User: The target is the STAS/SEC14 domain-containing protein from Polyangium: MLPSPSGESHVVTRDPDLLIGHFIGHISVDDMQRILDIQRNFSAGKPGIFLLVNVERLENITPEARRLASEGAGERGAGVPILGVALVGARFHARILGAMVVRAARILHGGPPFDVRFFDTDAAALAWIDKLRSAS

The starting minibinder is: SEEEEEEEEEEAARLEEEAKEAIRERLPGLPREAFLELIDGFREIVKENPSLFKEWIEALAEAIDAVKEASKRSLRSFLLDFFFSILA

A model of the two together, with the target as the first chain:
Amino acid sequence: MLPSPSGESHVVTRDPDLLIGHFIGHISVDDMQRILDIQRNFSAGKPGIFLLVNVERLENITPEARRLASEGAGERGAGVPILGVALVGARFHARILGAMVVRAARILHGGPPFDVRFFDTDAAALAWIDKLRSAS
Amino acid sequence: SEEEEEEEEEEAARLEEEAKEAIRERLPGLPREAFLELIDGFREIVKENPSLFKEWIEALAEAIDAVKEASKRSLRSFLLDFFFSILA
């Protein structure tokens, strides 16, 4: 946990159950593997974790990196439950389209397997995560 | 300019009706509050980016169809893949 304050992607862990990732620039499959390894190590032995993913400066995620993330994080047996995901700094259209898809999943399947929500700032996302933690 | 603005409003209204129909067709029995929430989101997109209007209807329809076909286990993977695809 030694986040770079400058323009490279990084992950910060916050005990007991929060992972903060800043995705910056282009995310290769190697970058994603490193991020997922940190997540796996941090989550070991825990009942679940919250993710804050800041994408304000994200430019691209390669198809291979995207597939790695969806397959690695999408199976309950491969890791701990993800309890909530806060997406920070997404472009307007991504926020609206994402919210619509989340709503559809809620209607068709009783909800997504994790709470997901979009925010303008890390501070707002952290407040929401605190609220989710308190309600459970 | 007034005639041009009126034409844009008529086209937006027609396309909003297309979105309502697409939602009703794909999500029959949607509670009224949930339906209105989706329509409100669609209206925000149209106001901010009217030139993307048709693309948003198609993207919404495709996303809803994919969610309908997903099992609970595959839904997690689909949602993560989908979110990463739209965030960049």

Model: Structures and outcomes here are computed, not measured, and each effect comes from comparing how predicted interfaces score.

User: What do p.Leu75Arg and p.Arg76Tyr do in the binder's helix 4?

Model: Neither original residue has reliable contacts, because the starting design cannot be placed on the target with confidence. The mutant scores below the start, which remains the working design. Its placement is also uncertain, so contacts cannot explain the drop.

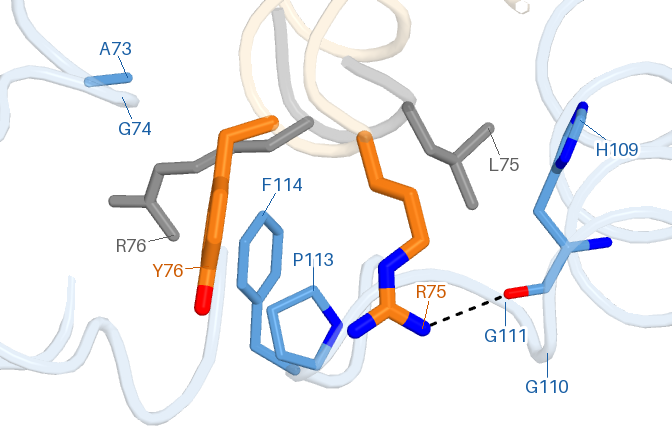
Binder substitutions p.Leu75Arg and p.Arg76Tyr, old side chains in gray and new in orange, with target residues including Ala73, His109 and Phe114 in blue. The close-ups each come from a single predicted structure, whose polar contacts are dashed; only those that persist from model to model count as bonds in the text.

User: What about p.Glu44Phe in helix 2 with p.Leu60Asn in helix 3?

Model: Again, the old residues have no dependable partners. This pair scores below the working design and is dropped. No trustworthy arrangement emerges, leaving the cause open.

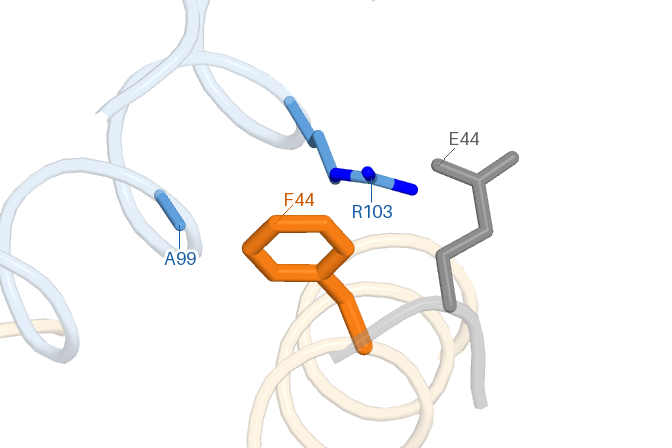
The p.Glu44Phe site with target Ala99 and Arg103, the old binder laid onto the new pose.

User: And p.Ala34Asp in helix 2 with p.Ala88Ser at the C-terminus?

Model: Neither alanine can be assigned a contact. The mutant scores above the start and becomes the working design. The binder now has a credible position, with Ser88 against target Leu58 and Asn60, and Asp34 just grazing target Arg103. Polar side chains may suit these partly polar surroundings, though neither substitution can be credited alone.

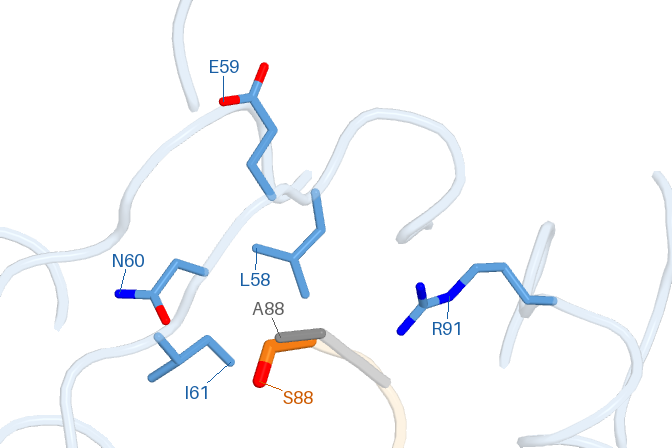
The p.Ala88Ser site with target Leu58, Glu59, Asn60, Ile61 and Arg91.

User: How does p.Leu60Arg fare?

Model: Binder Leu60 rests against target Met100. With arginine there, the design scores far below the working design, so leucine stays. The complex is no longer confidently predicted, probably because a charged group fits poorly on this hydrophobic part of the target helix.

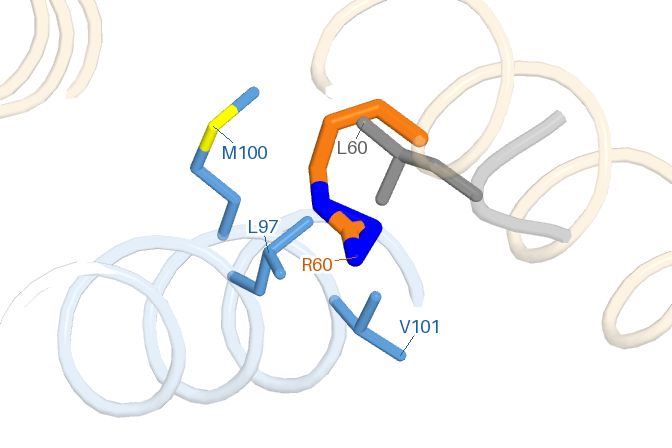
The p.Leu60Arg site with target Leu97, Met100 and Val101.

User: What happens with p.Asp81Glu in helix 4?

Model: Binder Asp81 forms a salt bridge with target Arg66. The mutant scores about level with the working design and is not adopted. Glu81 only brushes target Arg66, Arg67 and Ser70, while binder Ile45 gains contact with target Phe92. Either the bridge contributes little or the new contact offsets its loss.

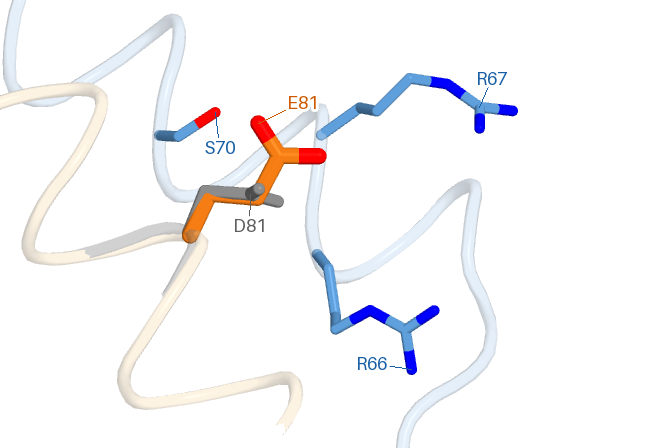
The p.Asp81Glu site with target Arg66, Arg67 and Ser70.

User: And p.Ile45Gln in helix 2?

Model: Binder Ile45 lies against target His93. The score is essentially unchanged, and isoleucine stays. Gln45 meets target Phe92 instead, and binder Val67 picks up target Ala104. The position appears to tolerate a polar side chain without benefiting from it.

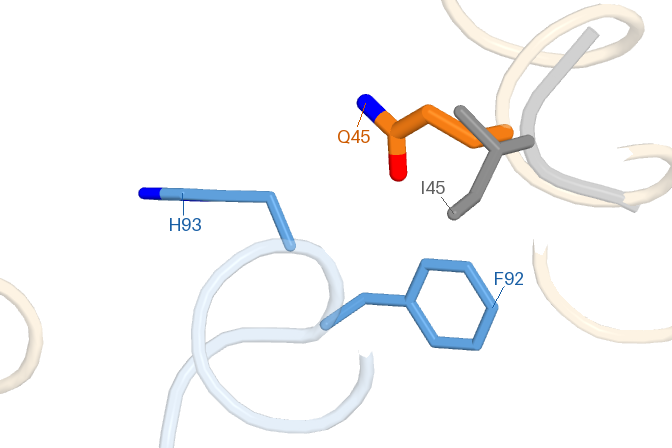
The p.Ile45Gln site with target Phe92 and His93, the old binder laid onto the new pose.

User: What comes of p.Leu75Val with p.Ile86Ala?

Model: Both sit in helix 4, where Leu75 touches target His109 and Pro113, and Ile86 touches target Ala94 and Leu97. The pair scores below the working design and is discarded. Its placement becomes uncertain, suggesting that one or both shorter side chains give up useful packing.

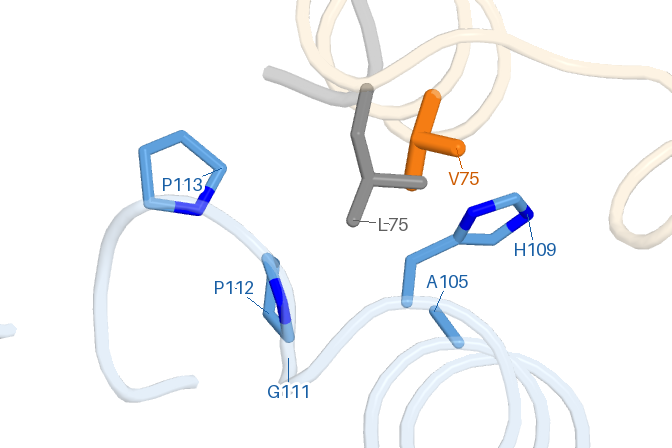
The p.Leu75Val site with target Ala105, His109 and Pro113.

User: How about p.Ser77Tyr with p.Ile86Ser, in the same helix?

Model: Binder Ser77 sits against target Ser70 and hydrogen-bonds to its backbone, while Ile86 covers target Ala94 and Leu97. The result falls below the working design, which stands. No reliable complex is predicted. Tyrosine may be too bulky, or serine too small and polar to replace isoleucine, but the effects cannot be separated.

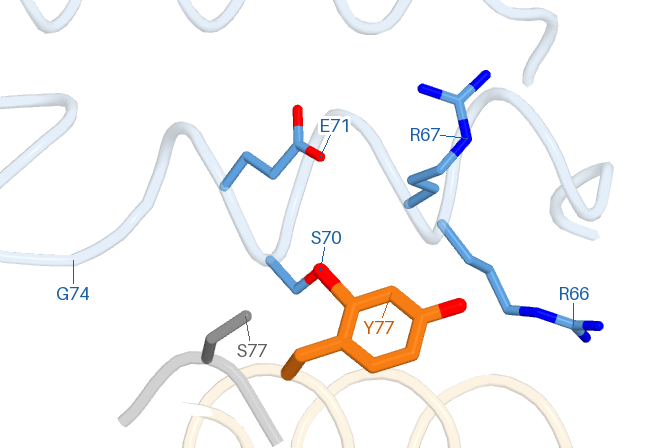
The p.Ser77Tyr site with target Arg66, Ser70 and Gly74.

User: What does p.Glu44Lys do?

Model: Binder Glu44 leans on target Phe92. Reversing its charge lifts the score above the working design, and lysine is carried forward. Lys44 touches the same ring, so the contacts do not explain the gain. A positive side chain may suit an aromatic neighbor better than a negative one.

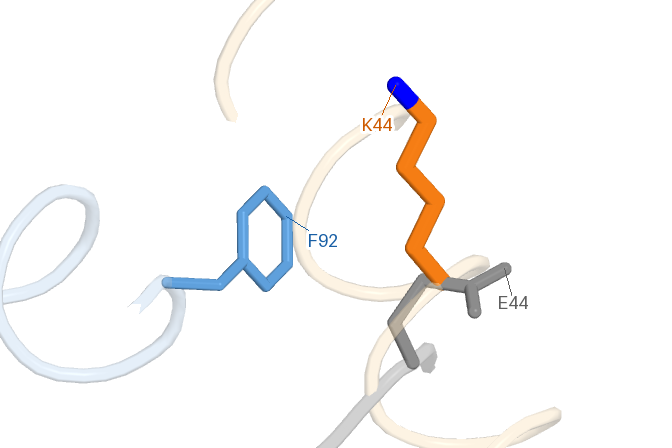
The p.Glu44Lys site with target Phe92.

User: And p.Leu27Ala, in a binder loop?

Model: Leu27 nestles against target Met100, Ala104 and Ile107. This mutant lands far below the working design, so leucine is retained. The binder loses its well-defined position, plausibly because alanine's methyl group cannot cover that hydrophobic patch.

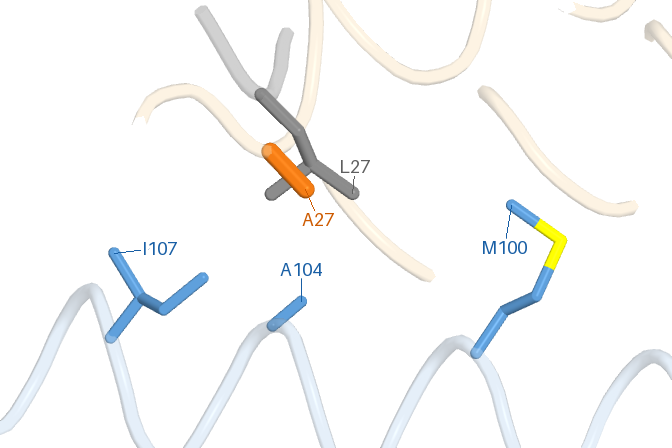
The p.Leu27Ala site with target Met100, Ala104 and Ile107.

User: What about p.Arg76Leu with p.Leu80Phe in helix 4?

Model: Binder Arg76 hydrogen-bonds to the backbone of target Ala73 and Val80 and touches target Ile82, Pro113 and Phe114. Binder Leu80 meets target Ser70, Ala73 and Phe114. Together the substitutions score below the working design, and neither is kept.

Leu76 touches target Ala73, Gly74 and Phe114, and Phe80 touches target Ala73 and Val85. Binder Ala70 gains a backbone hydrogen bond to target His109, and binder Leu75 reaches target Ala105. However, packing on target Pro112 and Pro113 is lost, and binder Arg73 approaches the like-charged target Arg76. That repulsion, the lost packing and the missing arginine hydrogen bonds could all contribute.

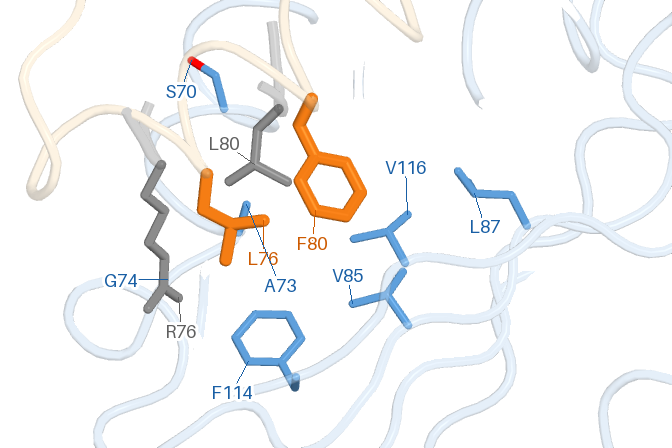
The p.Arg76Leu and p.Leu80Phe sites with target Ser70, Ala73, Val85 and Phe114.

User: How does p.Val67Met in helix 3 compare?

Model: Binder Val67 contacts target Ala105 and Leu108, with a backbone hydrogen bond to target His109. The methionine mutant scores above the working design and replaces it. Met67 keeps those interactions and adds target Val101 and Ala104, although binder Leu79 loses target Pro113. The longer, flexible side chain probably covers this nonpolar helix face more fully.

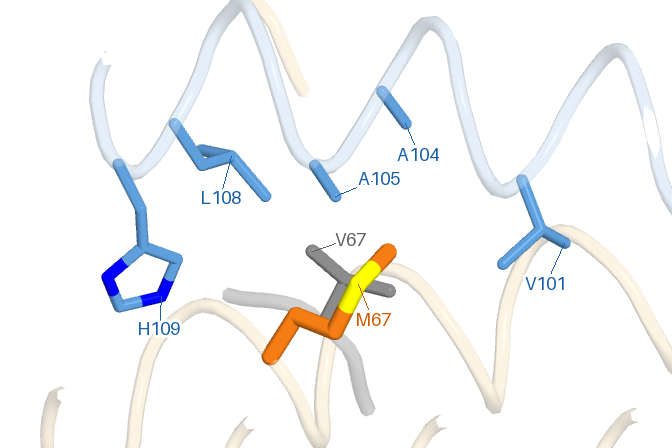
The p.Val67Met site with target Val101, Ala104, Ala105, Leu108 and His109.

User: What follows from p.Ile45Leu with p.Leu60Phe?

Model: Binder Ile45 now touches target Ile96, and Leu60 touches target Leu97 and Met100. The pair comes out above the working design, and both are adopted. Leu45 reaches target His93 as well as Ile96, while Phe60 retains only target Met100. Binder Arg73 gains target Glu75, but binder Glu37 loses its salt bridge to target Arg103, and binder Trp56 loses target Leu97. Better hydrophobic fit is possible, though these mixed changes offer no clear explanation.

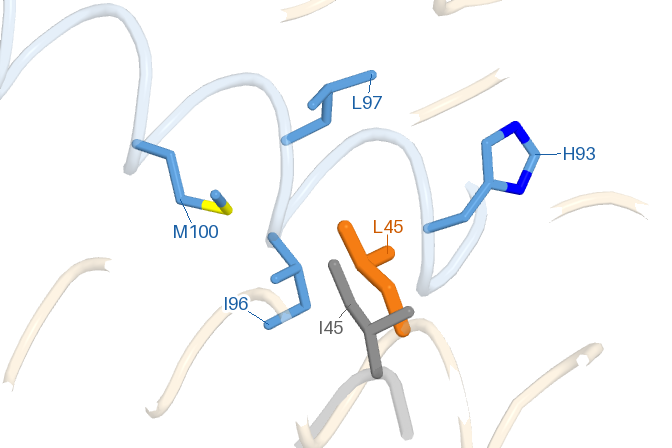
The p.Ile45Leu site with target His93, Ile96, Leu97 and Met100.

User: And p.Ala70Ile in a loop with p.Leu87Glu in helix 4?

Model: Binder Ala70 just skims target His109, while Leu87 lies on target Val55, Leu87 and Ala90. Scoring above the working design, this mutant takes its place.

Ile70 still only skims the histidine. Glu87 touches target Val55, Ala90, Arg91 and Ala94 and hydrogen-bonds to that arginine's backbone. Binder Leu45 and Trp56 gain target Leu97, and binder Ala63 gains target Val101, while some packing on target Glu75, Pro112 and Phe114 disappears. The new hydrogen bond may secure the helix end, but neither substitution is tested alone.

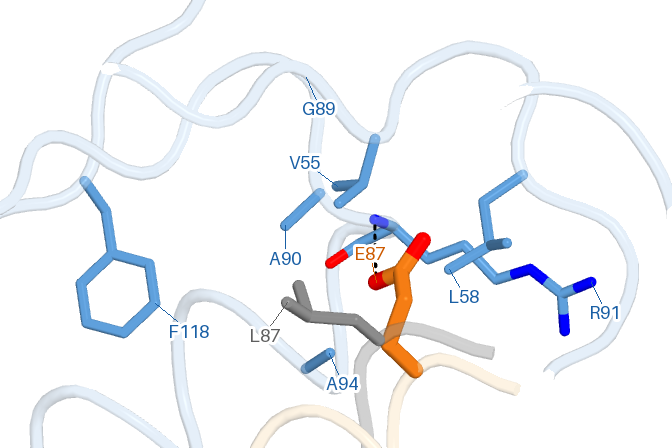
The p.Leu87Glu site with target Val55, Ala90, Arg91 and Ala94.

User: What do p.Lys44Glu and p.Phe84Met do together?

Model: Binder Lys44 touches target Phe92, and Phe84, in helix 4, touches target Phe23 and Arg66. The combination scores below the working design and is set aside. Both new residues keep those partners, and Met84 adds target Val55, but binder Arg76 loses its hydrogen bond and packing with target Ala73. Undoing the earlier lysine gain probably costs something, while methionine's share is unclear.

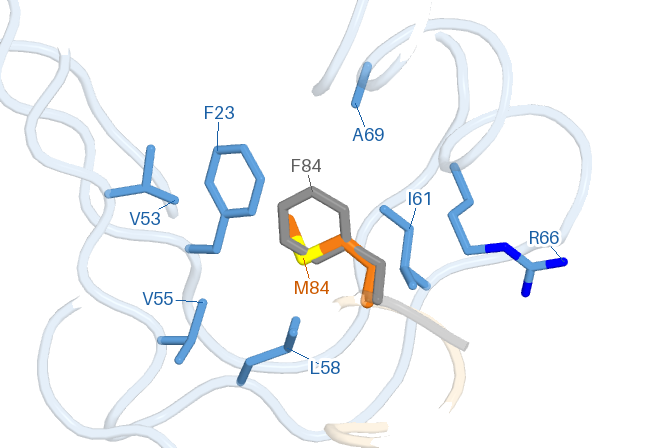
The p.Phe84Met site with target Phe23, Val55 and Arg66.

User: How about p.Glu37Asp with p.Leu45Tyr in helix 2?

Model: Binder Glu37 rests on target Arg103, and Leu45 on target His93, Ile96 and Leu97. The mutant scores far below the working design, which is kept. Asp37 adds a salt bridge to that arginine, but Tyr45 scarcely reaches target Ile96. Binder Arg76 and Phe83 also lose packing on target Ala73 and Ala94, respectively. Tyrosine may fit poorly in leucine's space, although aspartate could share responsibility.

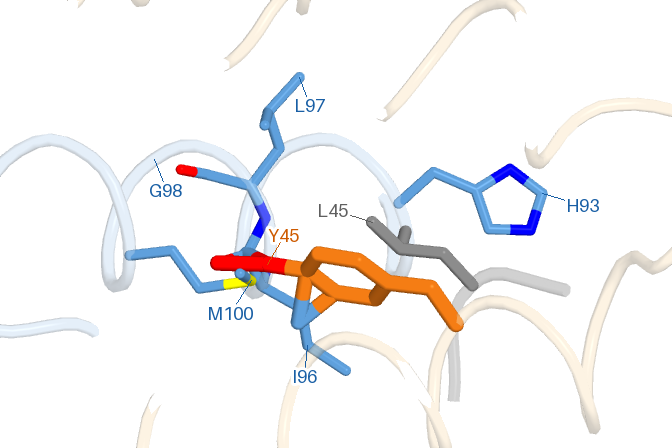
The p.Leu45Tyr site with target His93, Ile96 and Leu97.

User: And p.Leu45Ile with p.Leu80Phe?

Model: Binder Leu45 contacts target His93, Ile96 and Leu97, while Leu80 contacts target Ser70 and Leu87. This pair places below the working design and is not retained.

Ile45 keeps only target Ile96, and Phe80 reaches target Leu51, Ala73, Ile82, Val85 and Phe114. Helix 4 gains a hydrogen bond to target Gly74's backbone and packing on target Gly98 and Pro112. However, binder Leu79 loses target Val101 and Val102, and binder Lys44 loses target Phe92. The ring may gain contacts at its neighbors' expense, or the return to isoleucine may be the cost.

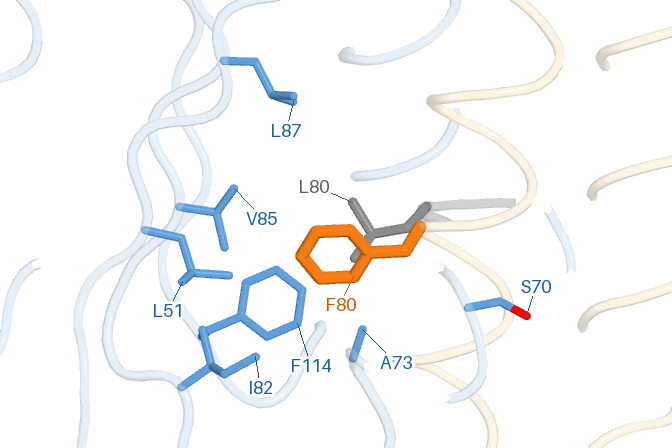
The p.Leu80Phe site with target Leu51, Ala73, Ile82, Val85 and Phe114.

User: Which design is best overall?

Model: The working design carrying p.Ala34Asp, p.Glu44Lys, p.Ile45Leu, p.Leu60Phe, p.Val67Met, p.Ala70Ile, p.Leu87Glu and p.Ala88Ser scores far above the start and has a confidently predicted interface. Its sequence is: SEEEEEEEEEEAARLEEEAKEAIRERLPGLPREDFLELIDGFRKLVKENPSLFKEWIEAFAEAIDAMKEISKRSLRSFLLDFFFSIES

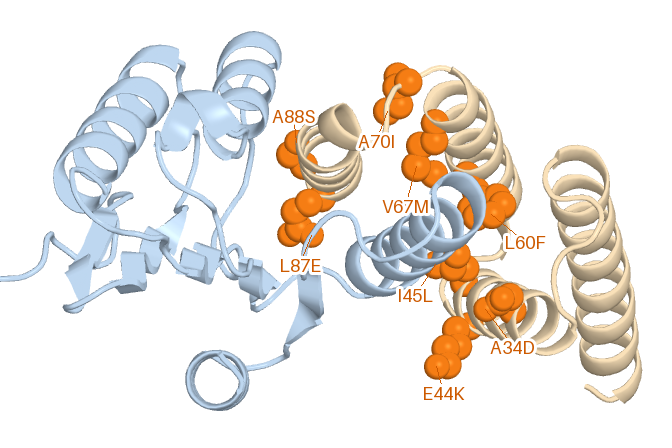
The whole final complex, with the target pale blue, the binder pale orange and side chains that differ from the start as orange spheres.

User: What does this target want from a binder?

Model: The predictions favor broad hydrophobic coverage of the target's helical stretch from Phe92 to His109. Binder Leu27, Leu45, Phe60 and Met67 supply it, alongside Leu75, Leu79, Phe82 and Ile86, while binder Phe83 and Phe84 reach the target's strands. Single substitutions give the clearest support for leucine at 27, lysine at 44 and methionine at 67.

Around that core, the favored design uses polar side chains. Binder Asp34 and Asp81 form salt bridges with target Arg103 and Arg66, though the latter bridge seems dispensable. Binder Arg76, Ser77 and Glu87 hydrogen-bond to the target's backbone, and Ser88 meets target Asn60.

The predictions argue most directly against alanine at binder position 27 and arginine at 60. Paired substitutions also suggest avoiding smaller residues at 75 and 86, replacement of Arg76, and aromatic rings at 45, 77 or 80, even when a ring touches more of the target.